Engineer: The target is a bacterial PilT domain protein, possibly just one domain of it, and the binder is a 118-residue nanobody. Both chains are numbered sequentially, without an antibody numbering scheme.

Target sequence: MDVVVDTNVVVSGLLFKGLPGRIVSLWKQRDIIPYVTREIVDEYIRVLTYPKFQLSGLEIEYLVYQEILPYVEIVKPLTRVHVVHDDPADDMFLHCALAGQVKTIISGDKHLLDVQAYKSISILDPADFLQKFSG

Starting nanobody: EVQLQESGGGLVQAGGSLRLSCAASGSISSFLFMGWYRQAPGKQREVVAVIFSDGITKYVDSVKGRFTISRDNAKNTVYLQMNSLKPEDTAVYYCNVRRSDDDFSKEWGKGTLVTVSS

In silico complex, binder last:
Amino acid sequence: MDVVVDTNVVVSGLLFKGLPGRIVSLWKQRDIIPYVTREIVDEYIRVLTYPKFQLSGLEIEYLVYQEILPYVEIVKPLTRVHVVHDDPADDMFLHCALAGQVKTIISGDKHLLDVQAYKSISILDPADFLQKFSG
Amino acid sequence: EVQLQESGGGLVQAGGSLRLSCAASGSISSFLFMGWYRQAPGKQREVVAVIFSDGITKYVDSVKGRFTISRDNAKNTVYLQMNSLKPEDTAVYYCNVRRSDDDFSKEWGKGTLVTVSS
């Protein structure tokens, strides 16, 4: 199942347990395929470097090359949209979903979740996604 | 909570070897990674070596080929074998563990001093 996963879910899933951690387990089992753009990968790395996470360069390198990059499909955005008015940076996840023809975005961000859907793309929080996926 | 105790530091001549041990109290079943870090006087603590839950190890370039990190899960212990020691390796060595359910800083040990004389 093809998905786009926002930064907060990815980072939380890599570093903490809970529902985001279950999303990371699904892509490592190859039950879901996360799609990314270069801009999204750069954002994952930038957030992992935040001092509050206290990650060394060796730990970030492991997460990127062992936990993320082996499992993702990289796409190039073709269309730009302006949908997430309160946080326009989040439009990058819609650009990725459009480019990859992905129908599901997994997000914990209120601004993106408030969109609910855009064209044929559904925006679900981790709990809703996992219930639909298992059920 | 997990408490850490480093041991094995001391004074050694350049070219010598030391083995550091880090004993963790409590369960380590939720570790993401375990590592050794060092702090020379007046400098920031820096990573030396890390072992991950899948057994992969990574080293900073300055110690690669000379230092080996390993673990004994039954004893909740991580080791750092330090060979071909240089004066530049002089520092207080700390171990740390990252758990998926906790903040990082509460798992620092007291450190063990390694002094490498020329």

Where is the site?

Analyst: It spans helices and loops. The target's helices contribute Leu14, Leu15, Lys52, Phe53, Leu58, Glu59, Glu61, Tyr62, Leu63, Gln66 and Glu67, and its loops add Phe16, Lys17, Gln54, Leu55 and Ser56. All structures and outcomes here are computed, with nothing measured in a lab. Each mutant is built on and compared with the best design so far, the incumbent.

Engineer: The first mutant combines Ser100Thr and Asp102Arg in the binder's CDR3. Ser100 has a backbone-to-backbone hydrogen bond with the target's Lys17, while Asp102 has no lasting contact. What happens?

Analyst: Predicted binding is stronger, and both mutations carry forward. Thr100 keeps the backbone bond, Arg102 grazes the target's Phe16, and the binder's Lys106 gains a salt bridge to Glu59. The shift in charge may help, but neither mutation can be credited alone.

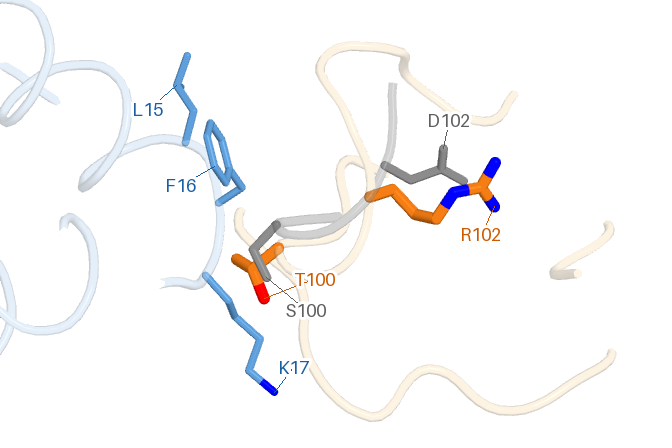
Ser100Thr and Asp102Arg near the target's Leu15, Phe16 and Lys17, with old side chains gray, new ones orange and target residues blue. Each close-up shows one of several predicted models, with close polar atoms joined by dashes; the description keeps to bonds found in a majority of the models.

Engineer: What about Arg102Phe, replacing that arginine at the fringe of Phe16?

Analyst: It scores far below the incumbent. Phe102 also only brushes Phe16, so the ring finds no real stacking partner. A hydrophobic group left exposed is a plausible liability, though the contacts don't account for so large a drop.

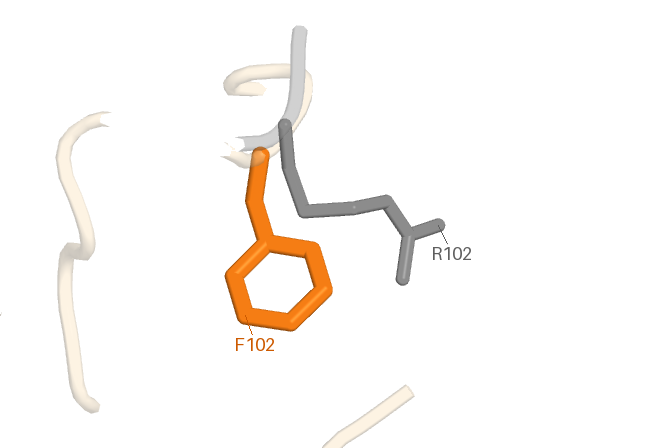
Arg102Phe, with no target residue near enough to draw.

Engineer: Next door in CDR3, Asp101 has no consistent target contact in the incumbent. How does Asp101Thr fare?

Analyst: It is computed to be very unfavorable, and the nanobody can no longer be placed on the target with confidence. Aspartate may support the loop's shape or complement the target's nearby Lys17, but without a reliable structure that is conjecture.

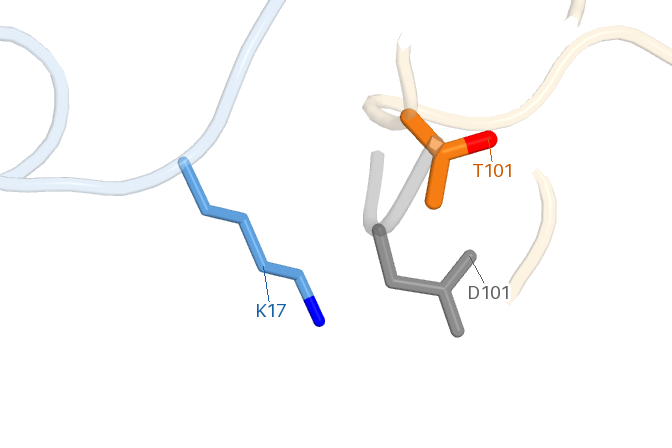
Asp101Thr beside the target's Lys17.

Engineer: Arg99Asp reverses a CDR3 charge where the arginine just skims the target's Leu15. What is the effect?

Analyst: Predicted binding is weaker. Asp99 skims Leu15 too. The binder's Asp101 gains a salt bridge to Lys17, while its Lys58 loses contact with Glu61. Extra negative charge may sit badly in an already acidic loop, but the local contacts don't settle it.

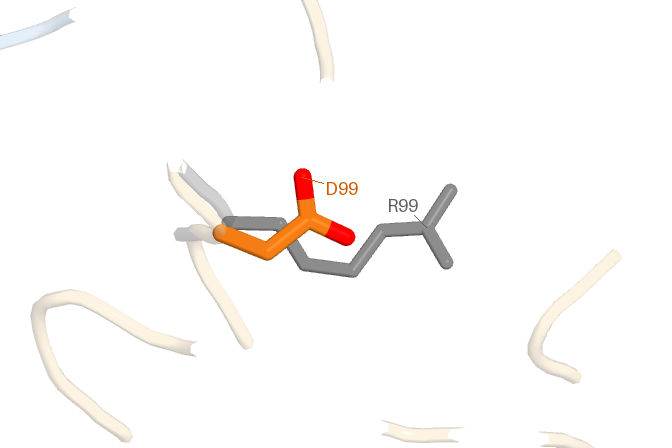
Arg99Asp, with no target residue within drawing range.

Engineer: In CDR1, Phe33 rests against the target's Leu55 and Glu59. And if it becomes Phe33Leu?

Analyst: That is predicted to be very harmful. Leu33 keeps Glu59 but loses Leu55. The binder's Val50 also loses Glu59, and its Lys58 loses Glu61. The broad ring probably fills space that leucine cannot, helping seat its neighbors against the helix.

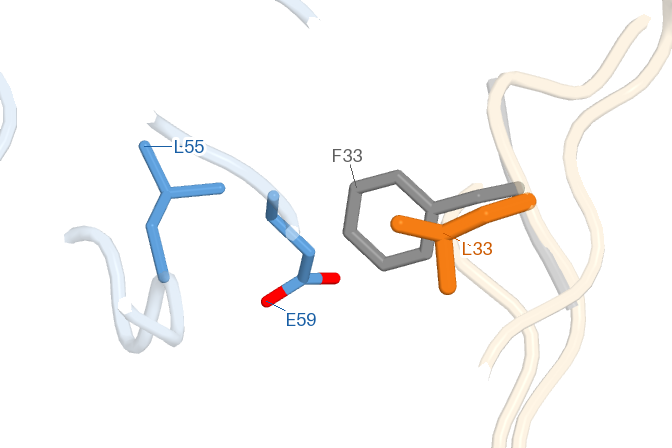
Phe33Leu with the target's Leu55 and Glu59.

Engineer: Arg102Leu returns to the arginine that brushes Phe16. How does it compare?

Analyst: It scores below the incumbent. Leu102 stays marginal to Phe16, even though the binder's Phe33 picks up Leu63 and its Lys106 bonds to the Gln54 backbone. As with phenylalanine, the likely problem is a greasy side chain with nowhere to bury itself.

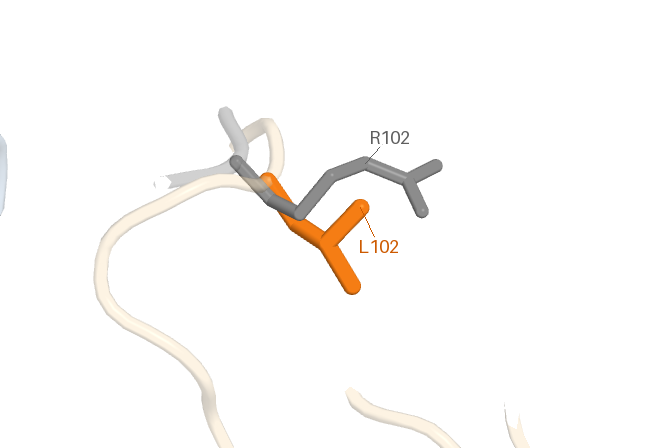
Arg102Leu, with no target residue close enough to show.

Engineer: CDR2's Phe52 lies against the target's Glu59 and Tyr62. What does Phe52His do?

Analyst: It is computed to be favorable and joins the incumbent. His52 still leans on Tyr62 and now hydrogen-bonds to it and to Glu67. The binder's Phe33 trades Leu55 for Tyr62 and Leu63, and its Val60 reaches Leu58, while the Tyr37 bond to Glu59 and the Lys58 contact with Glu61 lapse. Histidine likely suits this polar edge because it offers a flat ring that can also hydrogen-bond.

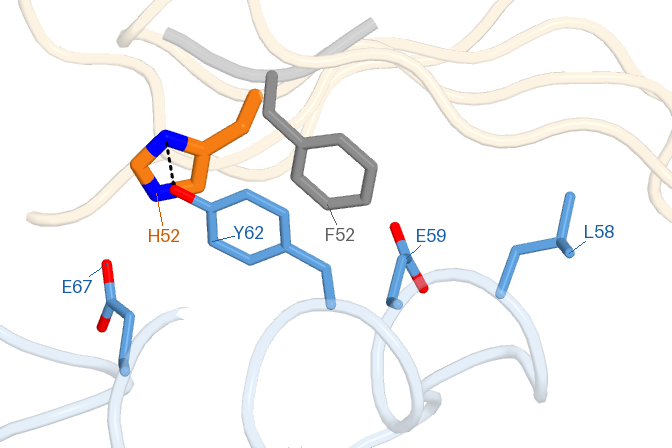
Phe52His among the target's Leu58, Glu59, Tyr62 and Glu67.

Engineer: Arg102Gly removes the side chain bordering Phe16 altogether. Does that matter?

Analyst: It is predicted to be harmless, with no real gain, so Arg102 stays. Gly102 remains at the edge of Phe16, and the binder's Lys106 loses a bond to the Gln54 backbone. Arginine's charge seems dispensable here, which suggests that phenylalanine and leucine suffer from what they add.

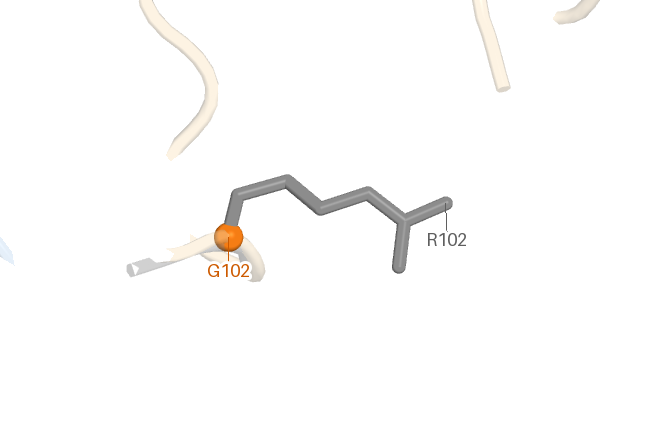
Arg102Gly, with no target residue near enough to appear.

Engineer: Arg98 in CDR3 hydrogen-bonds to the target's Phe53 backbone and touches Leu55. What comes of Arg98Lys?

Analyst: Predicted binding is much stronger, making this the new incumbent. Lys98 bonds to the Gln54 backbone, lies along Gln54, Leu55 and Glu59, and forms a salt bridge with Glu59. The binder's Tyr37 regains its bond to Glu59, Thr100 meets Leu15, and Asp101 pairs backbones with Lys17, although Leu32, Phe104 and Lys106 each give up some contact. Lysine's compact charged tip probably fits beside Glu59 better than arginine's wide one, letting the loop resettle.

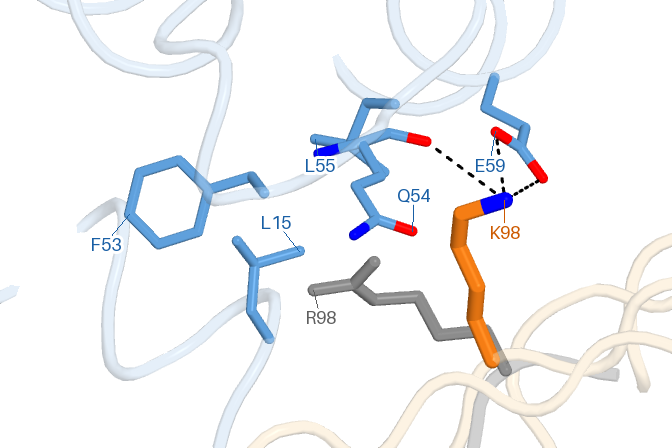
Arg98Lys with the target's Leu15, Phe53, Gln54, Leu55 and Glu59.

Engineer: Asp54 in CDR2 touches and hydrogen-bonds to the target's Tyr62. How about Asp54Glu?

Analyst: It scores about level with the incumbent, and Asp54 stays. The longer Glu54 loses the bond and only grazes the target's Tyr62 and Lys28. That bond is apparently worth little, perhaps because water can substitute at the rim.

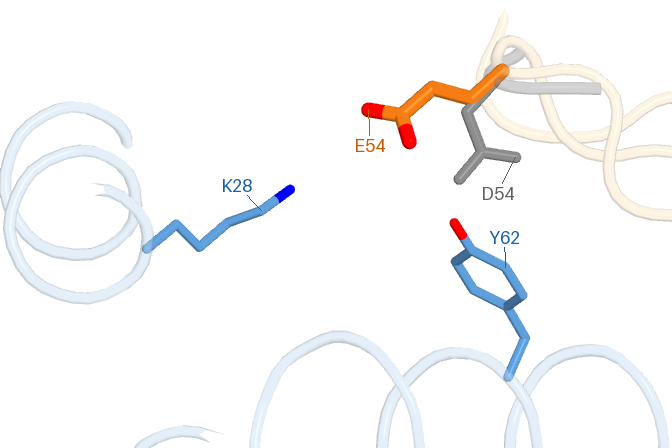
Asp54Glu near the target's Lys28 and Tyr62.

Engineer: CDR3's Phe104 nestles among the target's Leu15, Phe16, Phe53 and Leu55. What follows from Phe104Thr?

Analyst: The mutation is computed to be strongly unfavorable. Thr104 touches Phe16, Lys52 and Phe53 but reaches neither leucine. The binder's Leu32 picks up Leu15, yet Asp101 loses its backbone bond to Lys17 and Lys98 loses some contact with Gln54. A small polar residue likely leaves this hydrophobic patch underfilled.

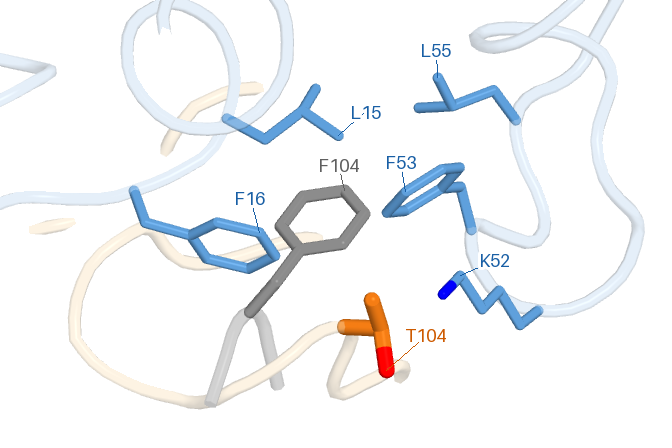
Phe104Thr amid the target's Leu15, Phe16, Lys52, Phe53 and Leu55.

Engineer: Ile56Asn changes a CDR2 residue lying against the target's Tyr62. What is predicted?

Analyst: Predicted binding is essentially unchanged, so Ile56 remains. Asn56 makes the same contact, suggesting that this position is exposed enough to accept either polar or nonpolar chemistry.

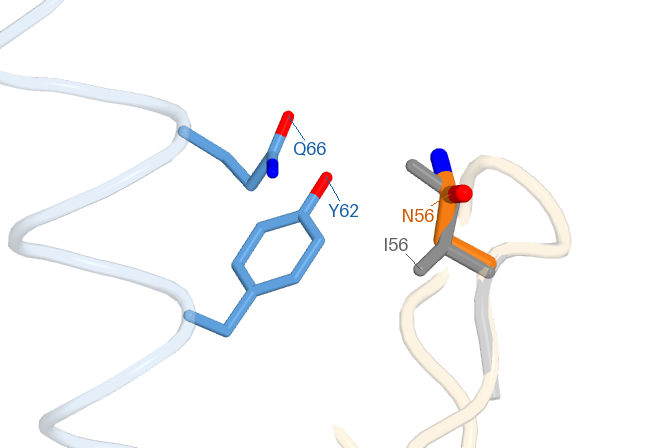
Ile56Asn beside the target's Tyr62 and Gln66.

Engineer: Now take Lys98Tyr with Asp103Arg, both in CDR3. Lys98 engages the target's Gln54, Leu55 and Glu59, and Asp103 lightly touches Phe16. How does the pair do?

Analyst: It scores far below the incumbent. Tyr98 bonds to the Phe53 backbone and contacts Phe53, Gln54 and Leu55, but cannot form a salt bridge, and Arg103 has no stable contact. The binder's Lys106 takes over the bridge to Glu59, while Thr100 loses Leu15, Asp101 loses Lys17 and Phe104 loses Leu55. Removing Lys98 is a plausible cause, but the mutations aren't separated.

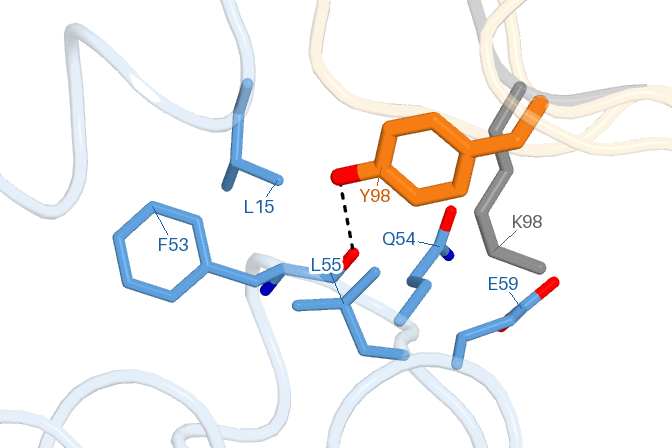
Lys98Tyr with the target's Leu15, Phe53, Gln54, Leu55 and Glu59.

Engineer: Phe104Ile puts a branched hydrophobe where the ring meets Leu15, Phe16, Phe53 and Leu55. What happens there?

Analyst: It is predicted to be very harmful. Ile104 keeps all but Leu55. As with threonine, the binder's Leu32 gains Leu15 and the Asp101 backbone bond to Lys17 disappears. Hydrophobicity alone seems insufficient, and the ring's reach and flat shape probably matter.

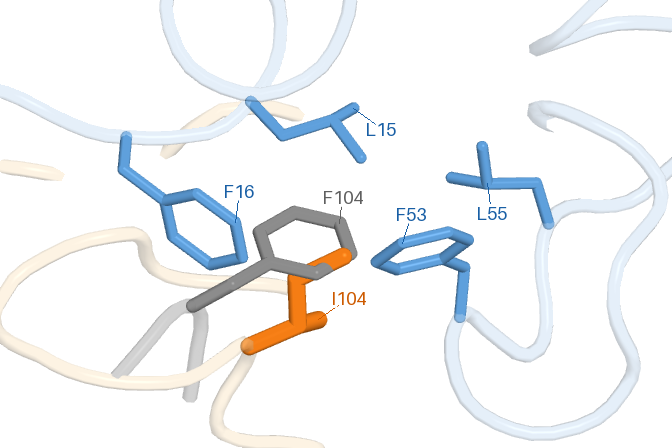
Phe104Ile among the target's Leu15, Phe16, Phe53 and Leu55.

Engineer: Val50 in CDR2 contacts the target's Leu58 and Glu59, and Thr100 in CDR3 contacts Leu15. What about Val50Ser with Thr100Phe?

Analyst: Predicted binding is much weaker. Ser50 keeps only Leu58, while Phe100 spreads over Leu15, Phe16, Phe53 and Leu55. Despite some gains elsewhere, the binder's Tyr37 and Asp101 lose their hydrogen bonds, and Lys98 loses Leu55. Serine may leave a gap, or the new ring may crowd the patch Phe104 occupies; this mutant can't distinguish the two.

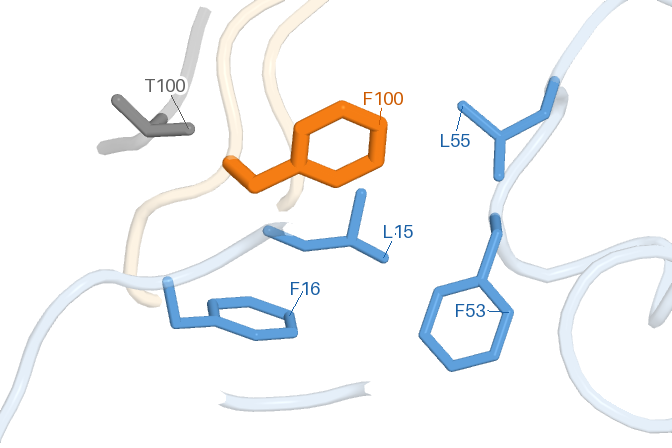
Thr100Phe with the target's Leu15, Phe16, Phe53 and Leu55, the old binder overlaid on the new pose.

Engineer: Which design is best overall?

Analyst: The one carrying Phe52His, Arg98Lys, Ser100Thr and Asp102Arg. It scores far above the start, and its interface is predicted with confidence.

Final nanobody: EVQLQESGGGLVQAGGSLRLSCAASGSISSFLFMGWYRQAPGKQREVVAVIHSDGITKYVDSVKGRFTISRDNAKNTVYLQMNSLKPEDTAVYYCNVKRTDRDFSKEWGKGTLVTVSS

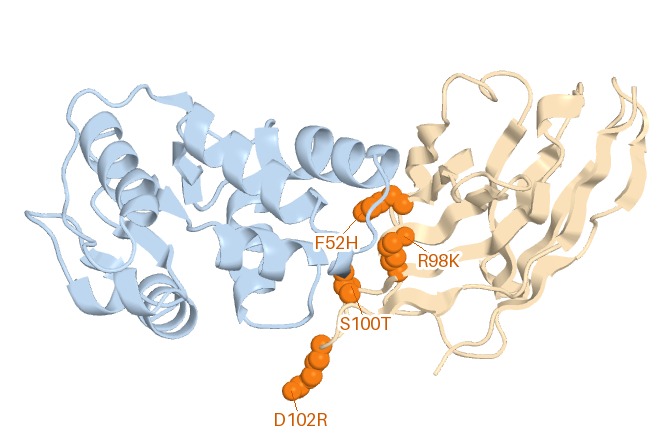
The whole final complex, with the target pale blue, the binder pale orange and side chains that differ from the start as orange spheres.

Engineer: So what does this target want from a binder?

Analyst: The predictions favor lysine at binder position 98, pairing with the target's Glu59 and the Gln54 backbone, and phenylalanine at 104, covering Leu15, Phe16, Phe53 and Leu55. Along the helix bearing Glu59 and Tyr62, they favor an aromatic ring at 33 and a hydrogen-bonding ring, histidine, at 52. The binder's Tyr37 bonds to Glu59, and its Val47, Val50, Lys58 and Val60 surround the target's Leu58, though none is tested alone. Asp101, whose backbone meets Lys17, looks worth keeping, while 54 and 56 tolerate the substitutions tried.

The predictions argue against smaller side chains at 33 or 104, bulky hydrophobes at 102 and aspartate at 99. They also disfavor Tyr98 with Arg103, and Ser50 with Phe100, at least as pairs.